# A Minibinder for a CoA-Binding Protein from Thalassotalea

The target is a CoA-binding protein from Thalassotalea, or possibly one domain of it.

Target sequence: MQDIIDTLKQVKTIALLGASDKPQRASHRVMAYLQQQGYRVLPVNPQLAGQTLHNEMVFASLADVVANISEPIDMVDVFRLPKYLAEIVEQCHTLAIGIIWTQLGVVDADAQALAQQYGIDMIVDRCPKIDIPTLQSQGLLSEPVHG

The site comprises two helical stretches and their adjoining loops, offering small nonpolar side chains, some polar ones and accessible backbone. The binder is a helical miniprotein of 70 residues.

Starting sequence: QNMSESERARERRKLRRLARRLIAMLKREGFSKEAIERIVRKVVRRRGSEMAREVYFEEFDKFLEEEAAR

Predicted structure:
Amino acid sequence: MQDIIDTLKQVKTIALLGASDKPQRASHRVMAYLQQQGYRVLPVNPQLAGQTLHNEMVFASLADVVANISEPIDMVDVFRLPKYLAEIVEQCHTLAIGIIWTQLGVVDADAQALAQQYGIDMIVDRCPKIDIPTLQSQGLLSEPVHG
Amino acid sequence: QNMSESERARERRKLRRLARRLIAMLKREGFSKEAIERIVRKVVRRRGSEMAREVYFEEFDKFLEEEAAR
């Protein structure tokens, strides 16, 4: 729990993989929630690339985000099927992105082993839309997290 | 304060593998030479060492030479 708190405090710019333009999808709601907490959230979905989602351009890939966004990408937030998680870990290692947060149900033991091998911090099977309000209610995070 | 010679050699080899992997990935994804250079500069900044700068730009220069020879 302390490492989750430290991560939420230090991270400012997030690339969100598996972004959706459908309001009923968790990735759509979580993106808006993180923005309300003061994070910059950069949506990634090759099917939506070039569109605008929550006032941000959608990028085709993590490499496209790195190419076009001036600030460093602090963390990747993953809304993809677990079978894609190992290749996401490889992309993060190659692009020097050191923190991966996987959303509820996005769990893969081989990907976790790979992240550990690469020294990537991985927060697994959690949702910040659940964790942040809980930590704020305990006085452990500011409200909003980034003002 | 300073790394040993063997530690420096190991770190250099690790960085060379990462630089080659980055450039290969970006070639496969169809990035232009200009975009690859931008990404290399940002990754070098994130690695944060003079050794990373040396190694990554050595590999980028090799990539440019290969492209010019095609």

Every structure and binding outcome here is computed, and none has been measured. Each variant is made from the best design so far, called the template, and compared with it. Mutations always refer to the binder.

## Leu22→Phe, Phe31→Ala and Ile39→Met

Leu22 rests against target Thr94, Phe31 against target Ala63 and Asp64, and Ile39 against target Val66 and Ala67. The variant scores far below the template and has no reliable predicted pose. Reshaping these side chains probably spoils the nonpolar fit, though their effects cannot be separated.

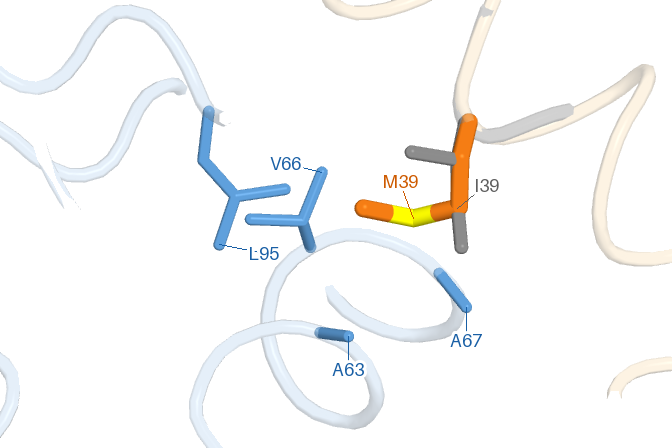
Ile39→Met, overlaid on the template's pose, with the old side chain gray, the new one orange, and target Ala63, Val66, Ala67 and Leu95 blue. Dashes in these pictures mark polar contacts in a single prediction; the text goes by what most predictions agree on, which may be fewer bonds.

## Phe57→Met

Phe57, in helix 3, makes no lasting contact with the target. Its mutation leaves predicted binding about the same. Methionine also stays off the interface, which likely explains the tolerance.

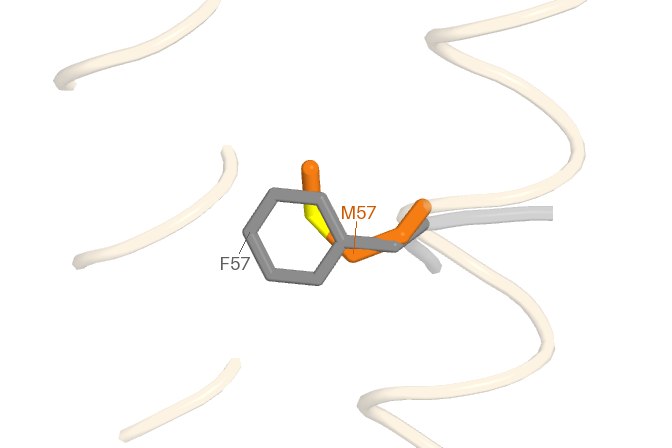
Phe57→Met, with no target residue near enough to draw.

## Leu22→Tyr, Arg38→Phe and Arg46→Val

Leu22 meets target Thr94, and Arg38 hydrogen-bonds to the backbone of target Ala67. Arg46 lies against target Pro72 and Ala96 and bonds to the target backbone at Ile73 and Ala96. Together the mutations are predicted to weaken binding greatly. No dependable pose emerges. Neither phenylalanine nor valine has a side-chain donor to replace arginine's, and tyrosine may crowd its position.

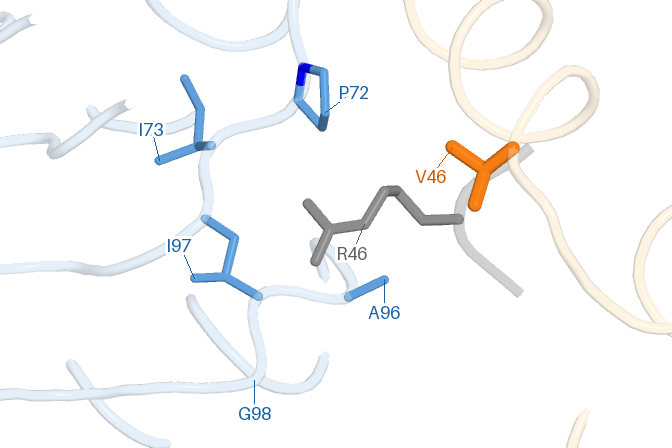
Arg46→Val, overlaid on the template's pose, with target Pro72, Ile73 and Ala96.

## Phe31→Asp

From a binder loop, Phe31 covers target Ala63 and Asp64. With aspartate here, the design scores far below the template. The new carboxylate sits near that of target Asp64, and binder Ile39 loses contact with target Val66. Charge repulsion probably compounds the loss of the ring's packing.

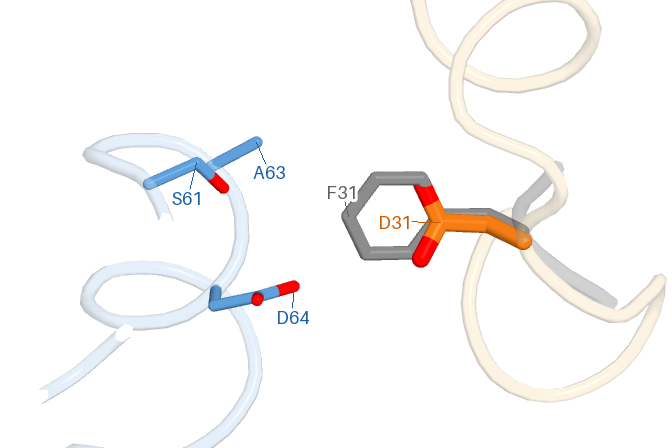
Phe31→Asp beside target Ser61, Ala63 and Asp64.

## Lys42→Arg

Lys42, in helix 2, leans on target Val66 and hydrogen-bonds to the target backbone at Val66 and Ile69. The variant scores about level with the template. Arginine bonds to the backbone of target Val66 and Ala67 and also touches target Ser70. Binder Arg47 gains a backbone bond to target Thr94, while binder Arg21 stops touching that residue, apparently an even trade.

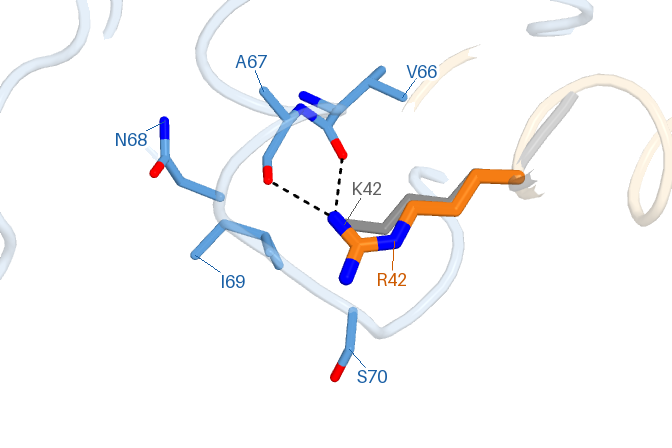
Lys42→Arg along target Val66 to Ser70.

## Arg38→Lys and Arg47→Ile

Both helix 2 arginines bond to the target backbone, Arg38 at Ala67 and Arg47 at His93, and Arg47 also lies against target Ala96. This pair of mutations is predicted to weaken binding. Lys38 holds no contact, Ile47 only grazes target Ala96, and binder Arg21 leaves target Thr94. The missing hydrogen bonds are a plausible cause.

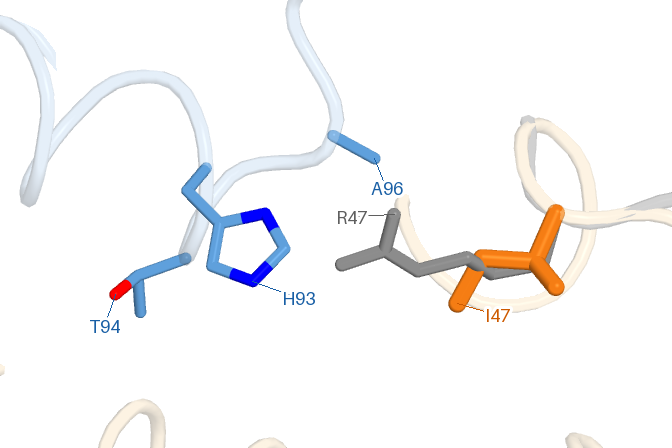
Arg47→Ile near target His93, Thr94 and Ala96.

## Glu29→Gln, Lys33→Pro and Arg70→Gln

Glu29 brushes target Ser61 and Ala63, whereas Lys33 and Arg70 have no regular partner. Predicted binding hardly moves. The replacements keep these marginal roles, and binder Arg21 loses its contact with target Thr94, seemingly at little cost.

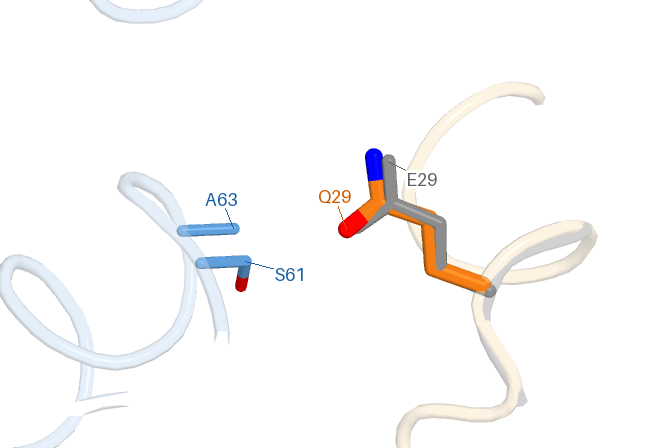
Glu29→Gln beside target Ser61 and Ala63.

## Lys14→Arg, Glu37→Lys and Glu58→Gln

These residues lie in helices 1, 2 and 3 respectively, and none engages the target. The result is a near tie with the template. The new side chains find no partners either, suggesting that charge at these positions matters little.

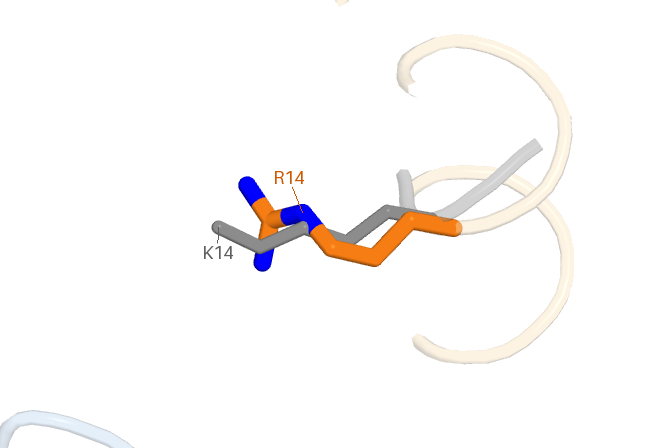
Lys14→Arg, with no target residue within drawing range.

## Glu5→Pro, Lys42→Arg and Val44→Ala

Glu5 and Val44 lack stable target contacts, while Lys42 bonds to the backbone of target Val66 and Ile69. The variant scores above the template and replaces it, carrying all three mutations forward. Arg42 again reaches target Val66, Ala67 and Ser70, and binder Arg47 adds its bond to target Thr94. Since Lys42→Arg alone is neutral, Pro5 or Ala44 probably contributes, but neither touches the target, so the contacts do not explain the gain.

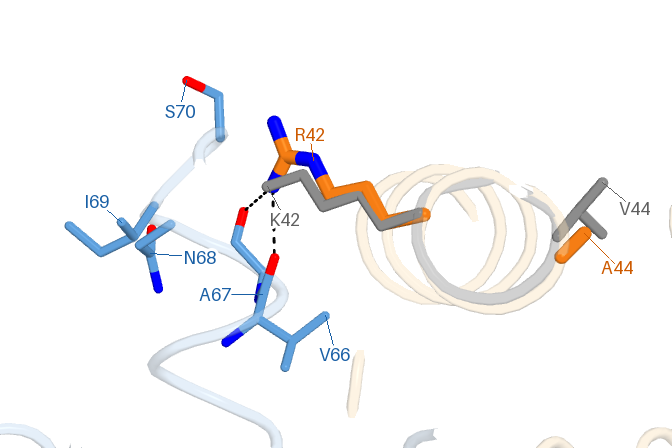
Lys42→Arg and Val44→Ala, with target Val66 to Ser70.

## Lys14→Arg and Ile36→Met

Neither Lys14 in helix 1 nor Ile36 in helix 2 has a consistent target partner. The mutations are predicted to strengthen binding, and both enter the template. Arg14 lightly touches target His93, while Met36 stays off the interface. So faint a contact is a thin explanation, particularly as Lys14→Arg also appears in an earlier neutral variant.

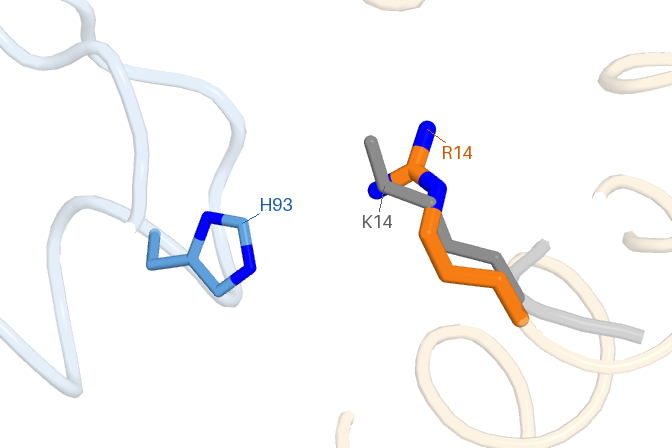
Lys14→Arg beside target His93.

## Val43→Phe

Val43, in helix 2, sits against target Leu95. This single mutation drops the design far below the template. The binder can no longer be placed with confidence, most likely because the ring is too large for the space valine fills.

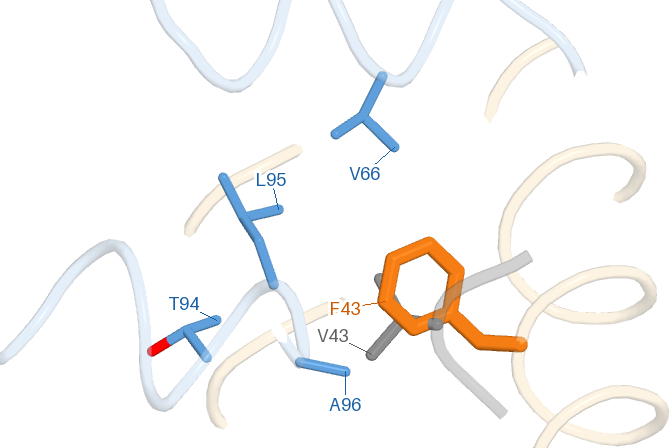
Val43→Phe, overlaid on the template's pose, among target Val66, Thr94, Leu95 and Ala96.

## Arg14→Lys, Arg38→Pro and Arg47→Lys

Arg14 grazes target His93, and Arg38 bonds to the backbone of target Ala67. Arg47 bonds to the backbone of target His93 and Thr94 and rests on target Ala96. The variant scores below the template. Of these contacts, only a light touch of Lys47 on target Ala96 survives. Losing the backbone bonds of both Arg38 and Arg47 is again a likely cost, and proline may also disturb helix 2.

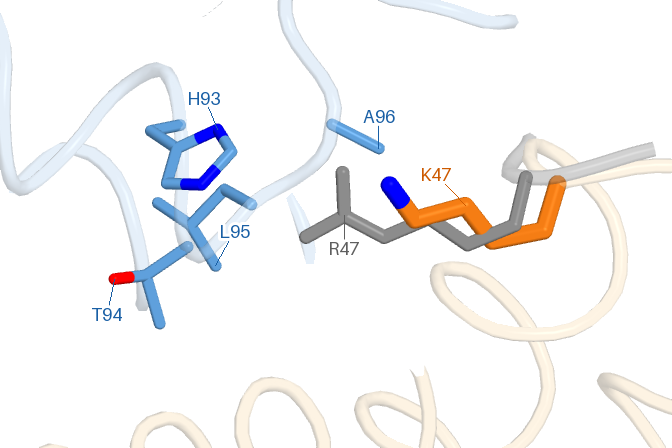
Arg47→Lys near target His93 to Ala96.

## Arg42→Lys, Glu58→Ser and Asp61→Glu

Arg42 contacts target Val66, Ala67 and Ser70, while the two helix 3 acids lie outside the interface. Predicted binding is essentially unchanged. Ser58 and Glu61 remain outside, and Lys42 resumes its backbone bonds to target Val66 and Ile69, so either long basic side chain appears to serve.

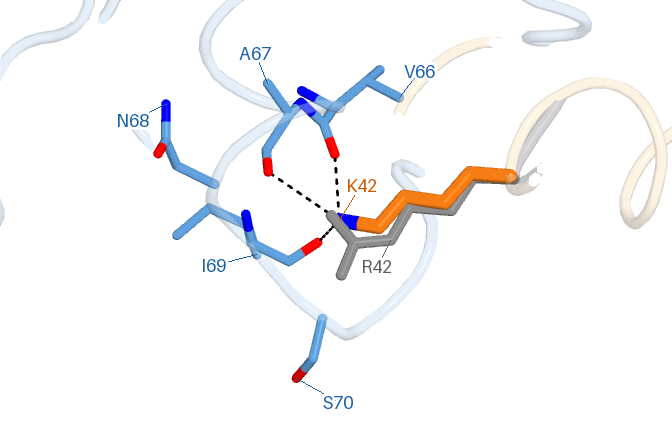
Arg42→Lys along target Val66 to Ser70.

## Leu22→Tyr and Glu29→Asp

Leu22 presses against target Thr94, and in this template Glu29 hydrogen-bonds to target Ser61. The pair is predicted to weaken binding sharply, leaving no trustworthy pose. Every variant with an aromatic residue at binder position 22 behaves this way, which suggests crowding, but none isolates that mutation. The shorter Asp29 might also fail to reach its partner.

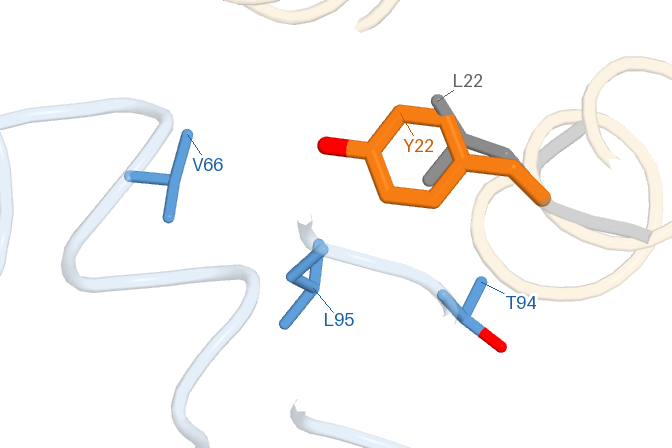
Leu22→Tyr, overlaid on the template's pose, with target Val66, Thr94 and Leu95.

## Arg38→Lys, Arg42→Lys and Glu66→Arg

Arg38 bonds to the target backbone at Ala67, and Arg42 at Val66 and Ala67; Glu66 has no target partner. Variant and template score about equally. Lys38 merely skims target Ala67, Lys42 bonds to target Val66 and Ile69, and Arg66 remains unengaged. The Arg38 bond seems dispensable while binder Arg47 is present.

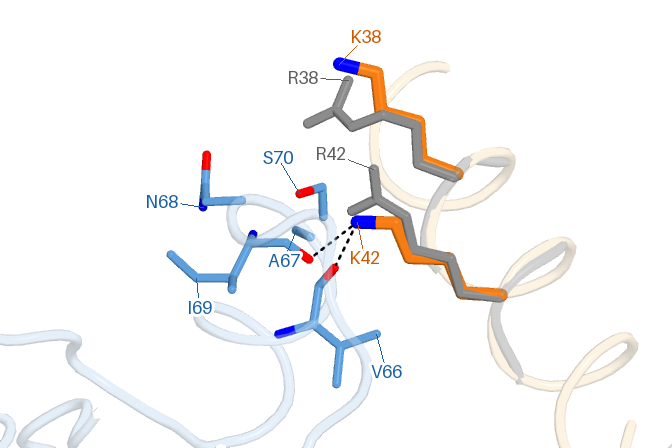
Arg42→Lys and Arg38→Lys beside target Val66 to Ser70.

## Ile39→Pro and Arg47→Ile

Ile39 covers target Val66 and Ala67, while Arg47 bonds to the backbone of target His93 and Thr94 and touches target Ala96. The variant scores on a par with the template. Pro39 retains only target Ala67, and Ile47 just reaches target Ala96. Elsewhere, binder Met25 gains contact with target Gln91, and binder Glu29 approaches the like charge of target Asp64. The contacts do not readily explain why these losses, and a proline within a helix, are tolerated.

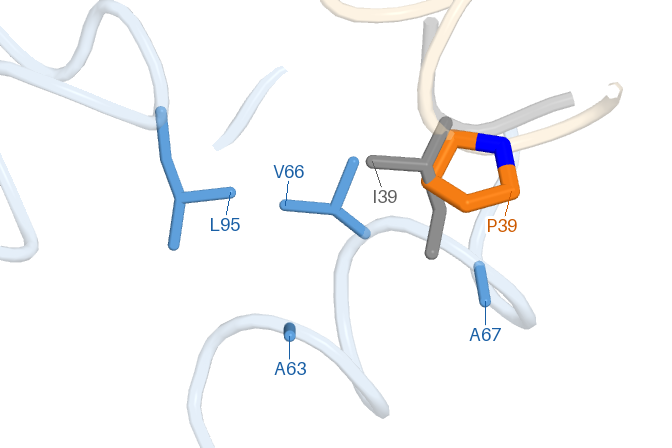
Ile39→Pro among target Ala63, Val66, Ala67 and Leu95.

## Arg21→Ser

Arg21, in helix 1, forms a salt bridge with target Glu90. Serine is predicted to strengthen binding, and the variant becomes the template. Ser21 only brushes target Thr94, but binder Met25 now settles against target Gln91. An exposed salt bridge often yields little net energy, and removing the long side chain may let helix 1 seat better.

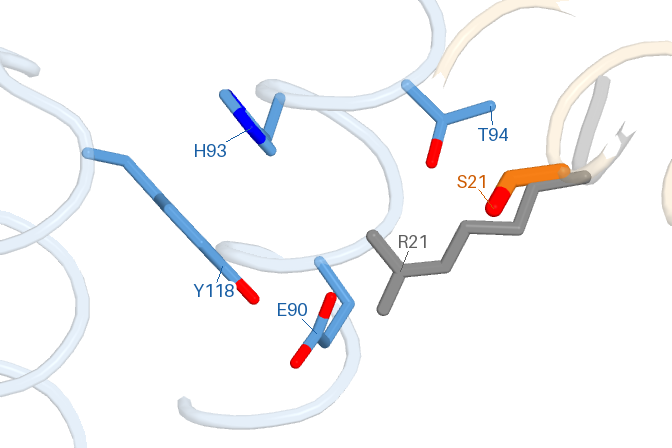
Arg21→Ser with target Glu90, His93, Thr94 and Tyr118.

## The resulting design

The best design is the Arg21→Ser variant, which also carries Glu5→Pro, Lys14→Arg, Ile36→Met, Lys42→Arg and Val44→Ala. It scores far above the starting design, and its interface is predicted with confidence.

Final sequence: QNMSPSERARERRRLRRLARSLIAMLKREGFSKEAMERIVRRVARRRGSEMAREVYFEEFDKFLEEEAAR

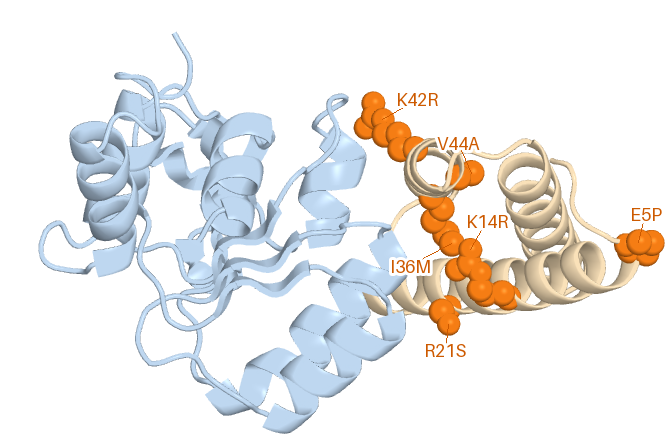
The whole final complex, with the target pale blue, the binder pale orange and the mutated side chains as orange spheres.

## What this target wants from a binder

The predictions favor a closely fitted nonpolar center. In binder helix 1, Leu18 meets target His93, Leu22 meets target Thr94, and Met25 spans target Gln91, Thr94 and Leu95. Binder Phe31 covers target Ala63 and Asp64, binder Ile39 covers target Val66 and Ala67, and binder Val43 meets target Leu95. On the binder, avoid a bulky ring at position 43, probably also at 22, and an acid at 31.

Around this center, the predicted complexes use long hydrogen-bond donors from helix 2 to reach the target backbone. Binder position 42 accepts lysine or arginine. Arg46 bonds to target Ile73 and Ala96, though it is never tested alone. Arg38 and Arg47 can each be replaced in some setting, but variants lacking both score lower.

At the binder's rim, the predictions prefer a small serine at position 21 to a salt-bridging arginine, and Glu29 supplies a hydrogen bond to target Ser61. The tested positions in helix 3 lie away from the interface and appear free to vary.